User: Which surface of the acyl-CoA thioesterase from Tetrasphaera sp. HKS02 does this nanobody cover?

Target: MRDEYAHWARVATRWNDNDVYGHVNNTVHYAAMDTVINGWMIERGVLDIHGGDSIGLCVESGCRYLAAVEYPDALAVGLRIAKLGTSSVTWEAGLVRDRDDLPVAEGRFVHVFVDRVSRRPRPIDDAMRAAMAELVVGTS

Starting nanobody: EVQLVESGGGLVQTGDSLRLSCAASGSLDGVRFMAWFRQAPGKQRELVARVLSRGSIAYADFAKVRFTISRDTAKQTVYLQMSSLRPEDTAVYYCAVYRLGKAYWGQGTQVTVSS

The two are predicted to dock like this:
Amino acid sequence: MRDEYAHWARVATRWNDNDVYGHVNNTVHYAAMDTVINGWMIERGVLDIHGGDSIGLCVESGCRYLAAVEYPDALAVGLRIAKLGTSSVTWEAGLVRDRDDLPVAEGRFVHVFVDRVSRRPRPIDDAMRAAMAELVVGTS
Amino acid sequence: EVQLVESGGGLVQTGDSLRLSCAASGSLDGVRFMAWFRQAPGKQRELVARVLSRGSIAYADFAKVRFTISRDTAKQTVYLQMSSLRPEDTAVYYCAVYRLGKAYWGQGTQVTVSS
């Protein structure tokens, strides 16, 4: 799984992430993916949360759960881009247990970039498009 | 600073082949990938192909079958072999290097495919 994704980030779990059955609640997986996706764009300097003319809206998300995980284990979240469209990005995420790479979940997010004011779709700019080229699914 | 020089563009007929070259020079430490993009008049710049420093290659859907990206690391050069060219491939082709959080672009080379 590590070879399938171009970017990986570690996400700690928390004491209260475990539900009453002793496993991390599924909402934690969504939060982890969302954090890593937006964190990557901020790290690359291509997303300006408060001042940018373009904002990314999530129009679809999903997650397939493969194995349970529990605090205090950490997650590792891998990112790739399955489709880089004119105004849209299809993200794919792979979640593993950080200590042994046990596959935990697979996720998918679709973002559409829109004008901050009009909320109409707008093209992804050249700087963001260049940064995203790194994560586009490879054929090796 | 990274300097990029593209070459190999020109006017060709439908069905022809062209090989584009991009020579990179300057400070190349920390390069994450090299790529080809293209821009037709009135359209946004779009990815054609990229090669990561570790060798992983990706293509846009339109390029998968007809185009091949390759790299000569000794010469710091990336190539784009284009075959079965069509009029819709007419564009300025740009070489790009992504280094230390920044994209560096060449001046572009024109490819024109006549019917």

Advisor: It covers the target's C-terminal helix, around Asp126 to Glu134, the tail after it, and a neighbouring patch at Arg44. The helix offers small nonpolar side chains, Ala130, Ala131 and Ala133, among charged ones. All structures and outcomes here are computed, not measured. Numbering is sequential along each chain, without an antibody scheme.

User: What does p.Arg50Met/p.Tyr59Asp do in the binder's CDR2?

Advisor: It is predicted to be very harmful. Arg50 hydrogen-bonds to the backbone of target Ala133, Glu134 and Val136, while Tyr59 grazes target Thr139. The mutant cannot be placed reliably. Methionine cannot make those bonds, a plausible cause, though Asp59 may contribute.

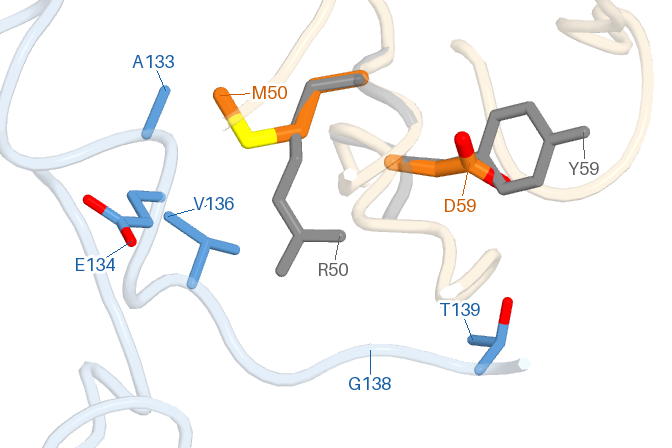
The binder's p.Arg50Met/p.Tyr59Asp is overlaid on the earlier pose, old side chains gray and new orange, with target Ala133, Glu134, Val136 and Thr139 blue. Throughout, dashed lines are the polar contacts of just the one model drawn; the text counts only contacts that most of the models share.

User: And p.Ala58Leu/p.Tyr59Gly, also in CDR2?

Advisor: It comes out far behind in the prediction. Ala58 rests against target Val136, but the mutant's pose is too uncertain to assign contacts. Leucine may crowd the tail, or glycine may loosen CDR2.

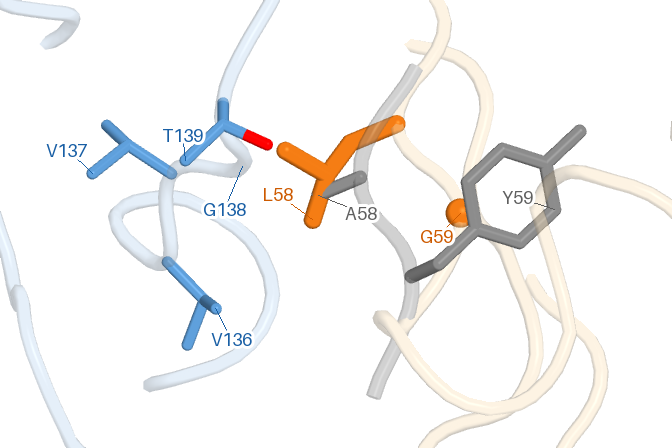
The p.Ala58Leu/p.Tyr59Gly pair appears beside target Val136 to Thr139.

User: What about p.Tyr98Gln/p.Leu100Asp in CDR3?

Advisor: The modelled interaction gets stronger, and this mutant becomes the reference for further replacements. Tyr98 lies against target Arg44, Ala130 and Ala131; glutamine keeps the Ala131 contact and hydrogen-bonds to the backbone of Arg44 and Ala131. Those bonds may explain the gain, since binder position 100 makes no lasting contact either way.

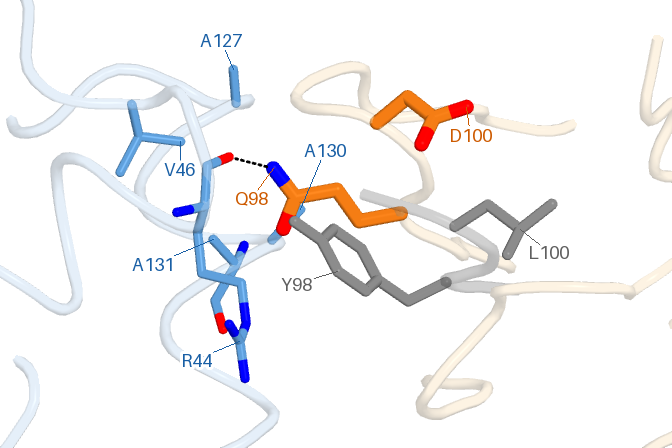
Target Arg44, Ala130 and Ala131 are drawn with p.Tyr98Gln/p.Leu100Asp.

User: How does p.Leu28Met/p.Tyr59Leu fare?

Advisor: It is predicted to be helpful, and both replacements carry forward. Position 28, in CDR1, has no stable target contact, and Leu59 brushes target Thr139 as tyrosine does. Binder Ile57 gains a backbone hydrogen bond to Thr139, but the replaced residues' own contacts explain little.

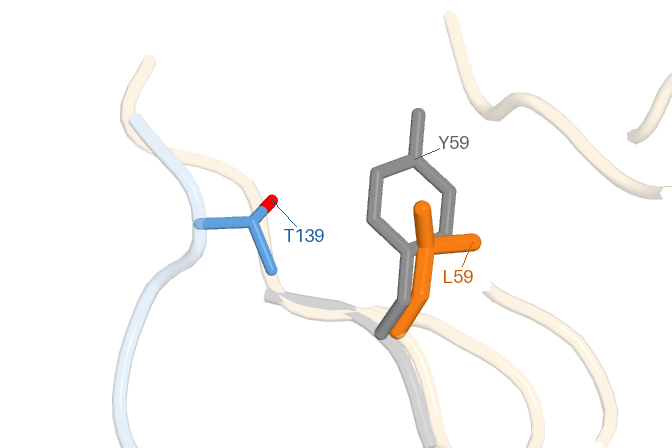
The p.Tyr59Leu replacement is shown with target Thr139.

User: And p.Phe33Leu/p.Gln98Pro, in CDR1 and CDR3?

Advisor: This comes out ahead in the prediction and becomes the reference. Leu33 keeps phenylalanine's contacts with target Ala133 and Glu134. Pro98 gives up glutamine's hydrogen bonding but covers target Ala130 as well as Ala131. Compact nonpolar side chains may fit these alanines well enough to offset losses elsewhere, including binder Arg32's salt bridge to target Glu134.

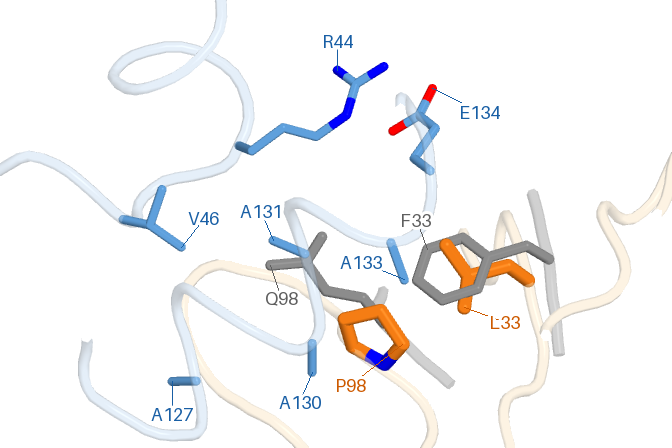
Target Ala130, Ala131, Ala133 and Glu134 accompany p.Phe33Leu/p.Gln98Pro.

User: What happens with p.Leu52Asn/p.Gly101Asn, in CDR2 and CDR3?

Advisor: It is predicted to destabilize the complex greatly. Asn52 loses leucine's contact with target Glu134. Gly101 shares a backbone hydrogen bond with target Arg44, whereas Asn101 sits against target Gly45 instead. Either loss could matter.

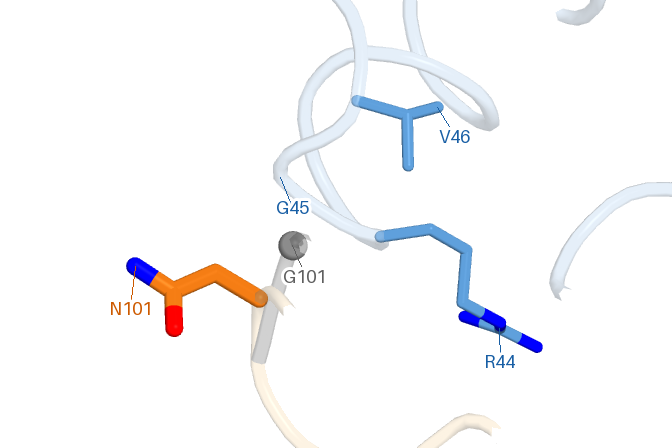
The p.Gly101Asn replacement appears with target Arg44, Gly45 and Val46.

User: And p.Leu52Asn/p.Asp100Leu?

Advisor: The modelled interaction gets weaker. Leu100 leans on target Arg44, which aspartate only skims, while position 52 again loses target Glu134. That loss may be responsible, as may removing a negative charge near arginine.

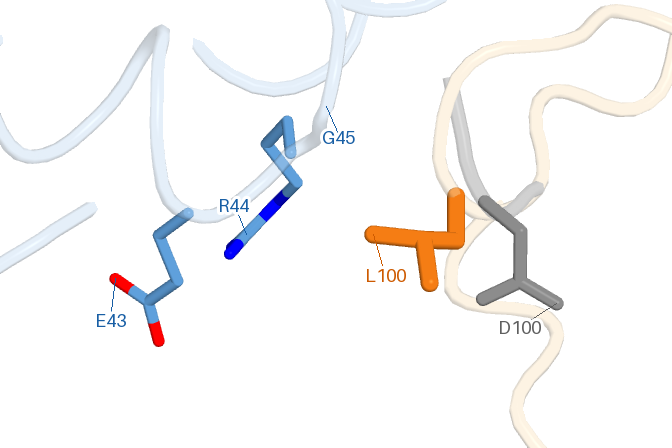
Target Glu43, Arg44 and Gly45 are shown with p.Asp100Leu.

User: What of p.Ser56Thr/p.Leu59Asn in CDR2?

Advisor: It is predicted to be harmless, without a gain, so the reference stays. Neither residue at 56 engages the target steadily, and Asn59 loses only a faint touch on target Thr139, which seems dispensable.

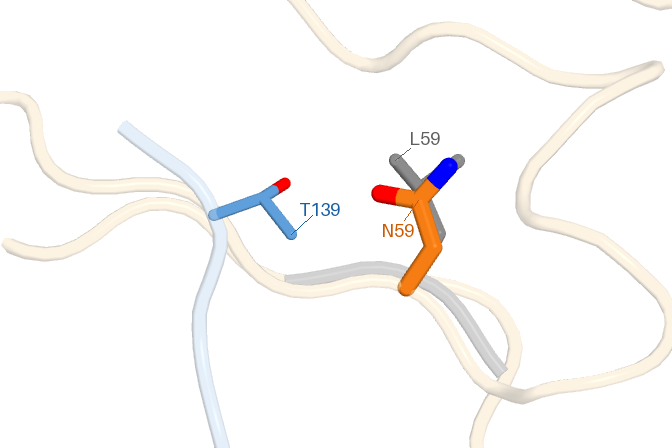
The p.Leu59Asn replacement is drawn with target Thr139.

User: How about p.Ala58Val/p.Asp100Pro?

Advisor: It comes out behind in the prediction. Valine presses on target Val136 and Val137, which alanine now only brushes, and Pro100 grazes target Glu43 as well as Arg44. The contacts do not explain the setback; crowding or a stiffened CDR3 might.

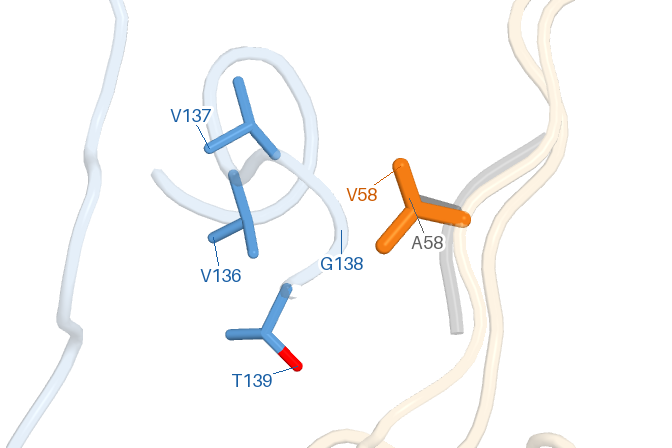
Target Val136 to Thr139 appear beside p.Ala58Val.

User: And p.Arg32Trp/p.Gly55Asn, in CDR1 and CDR2?

Advisor: The modelled interaction gets much weaker. Binder Arg32 lies against target Arg44 despite their like charges. Tryptophan keeps that contact, reaches target Ala131 and hydrogen-bonds to target Glu134, while position 55 stays without a steady partner. These apparently favorable contacts leave the result unexplained.

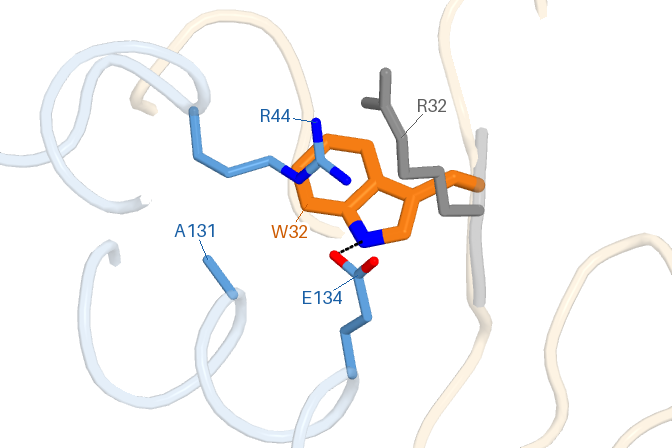
The p.Arg32Trp replacement is shown with target Arg44, Ala131 and Glu134.

User: What does p.Arg32Phe/p.Leu33Gly do?

Advisor: It is predicted to be strongly harmful. Phe32 keeps target Arg44 and adds Glu134, but Gly33 loses target Ala133 and scarcely reaches Glu134. Removing leucine may leave a gap over the helix, though losing Arg32 could also count.

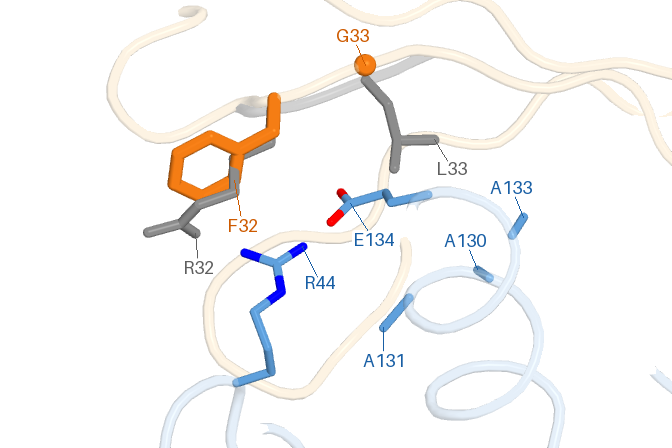
Target Arg44, Ala133 and Glu134 are drawn with p.Arg32Phe/p.Leu33Gly.

User: And p.Arg54Ala/p.Ile57Leu in CDR2?

Advisor: It comes out level in the prediction, leaving the reference unchanged. Ala54 drops a marginal contact with target Ala6. Leu57 loses the backbone hydrogen bond to target Thr139 and just grazes Gly138, suggesting that bond is not essential.

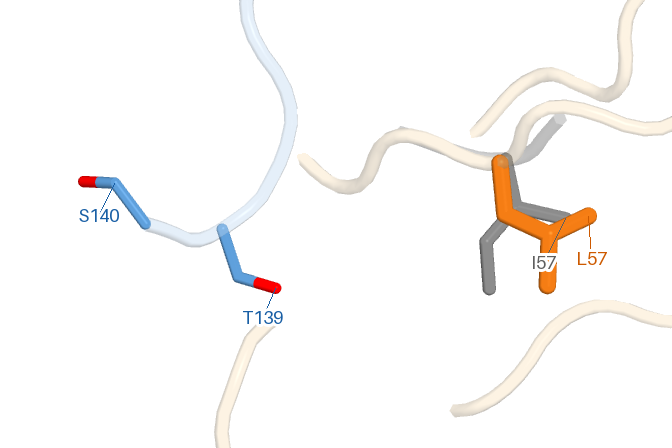
The p.Ile57Leu replacement appears with target Thr139 and Ser140.

User: How does p.Ile57Ser/p.Pro98Leu compare?

Advisor: It is predicted to destabilize the complex severely. Ser57 retains the bond to target Thr139, while Leu98 holds target Ala131 but loses Ala130. Binder Arg50 also loses its bond to target Glu134, although Arg32 regains its salt bridge. The fit over the helix may be disturbed.

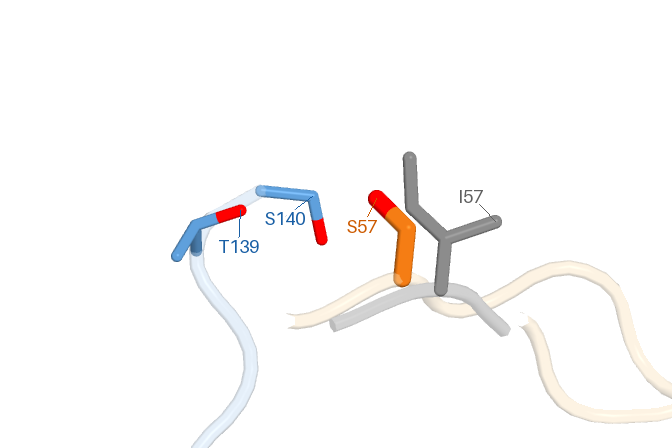
Target Thr139 and Ser140 accompany p.Ile57Ser.

User: What about p.Leu33Trp/p.Ile57Asn?

Advisor: This mutant comes out far behind in the prediction. Asn57 keeps the backbone bond. Trp33 trades target Ala133 for Ala130 while still touching Glu134, and binder Pro98 loses both its alanine contacts. The bulky ring may displace proline from the helix.

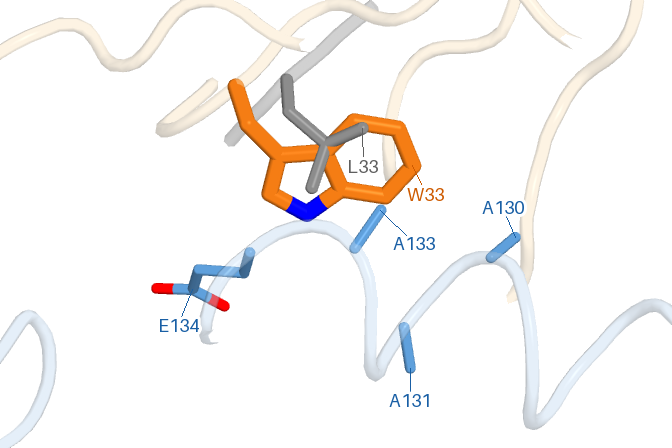
The p.Leu33Trp replacement is drawn with target Ala130, Ala131, Ala133 and Glu134.

User: And p.Arg54Trp/p.Gly101Leu?

Advisor: It is predicted to be very harmful. Trp54 finds no stable partner, and Leu101 exchanges the backbone bond to target Arg44 for contact with Gly45. Binder Arg50 loses its bond to target Glu134. A side chain at 101 may prevent the backbone's close approach.

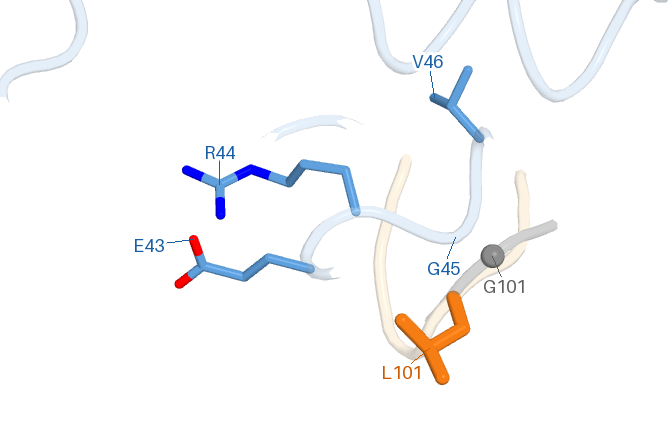
Target Glu43 to Val46 are shown with p.Gly101Leu.

User: What happens with p.Ala58Gln/p.Gly101Glu?

Advisor: The modelled interaction gets far weaker. Gln58 presses on target Val136 and Val137, and binder Arg50 loses its bond to Val136. Glu101 meets target Gly45 and forfeits the bond to Arg44, so an opposite charge appears to be no substitute.

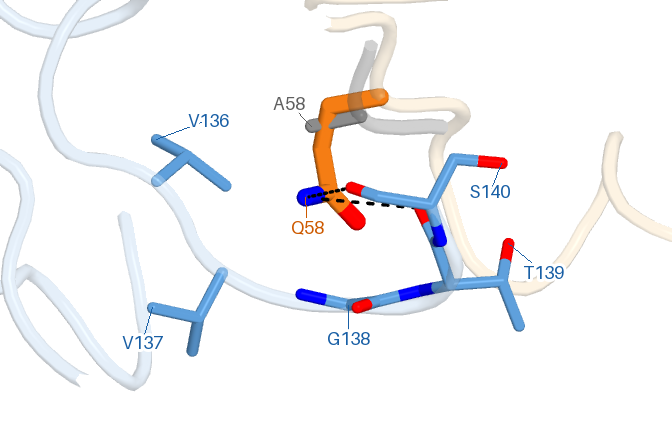
The p.Ala58Gln replacement appears beside target Val136 to Ser140.

User: Which design is best overall, and what does this target want?

Advisor: The reference carrying p.Leu28Met/p.Phe33Leu/p.Tyr59Leu/p.Tyr98Pro/p.Leu100Asp comes out far ahead of the start in the prediction, with a confidently modelled interface.

Its sequence: EVQLVESGGGLVQTGDSLRLSCAASGSMDGVRLMAWFRQAPGKQRELVARVLSRGSIALADFAKVRFTISRDTAKQTVYLQMSSLRPEDTAVYYCAVPRDGKAYWGQGTQVTVSS

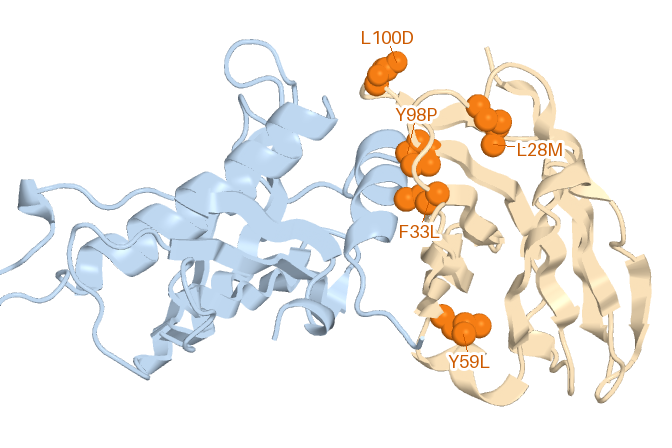
The whole complex shows the target pale blue, the binder pale orange, and side chains differing from the start as orange spheres.

The predictions favor compact nonpolar cover for the target's helix alanines, from binder Leu33 and Pro98, supported by framework Phe37, Leu47 and Trp105. They favor keeping Arg50 to bond the target backbone, Leu52 against target Glu134, and Gly101 beside target Arg44. In the binder's framework, Gln44 hydrogen-bonds to target Arg129, and Arg45 pairs with target Asp126.

They disfavor aromatics at binder position 32, glycine or tryptophan at 33, small polar residues at 57, leucine at 98, and enlarging Ala58 or Gly101, even where contacts are added. Because every replacement comes in a pair, each single-position preference remains an inference.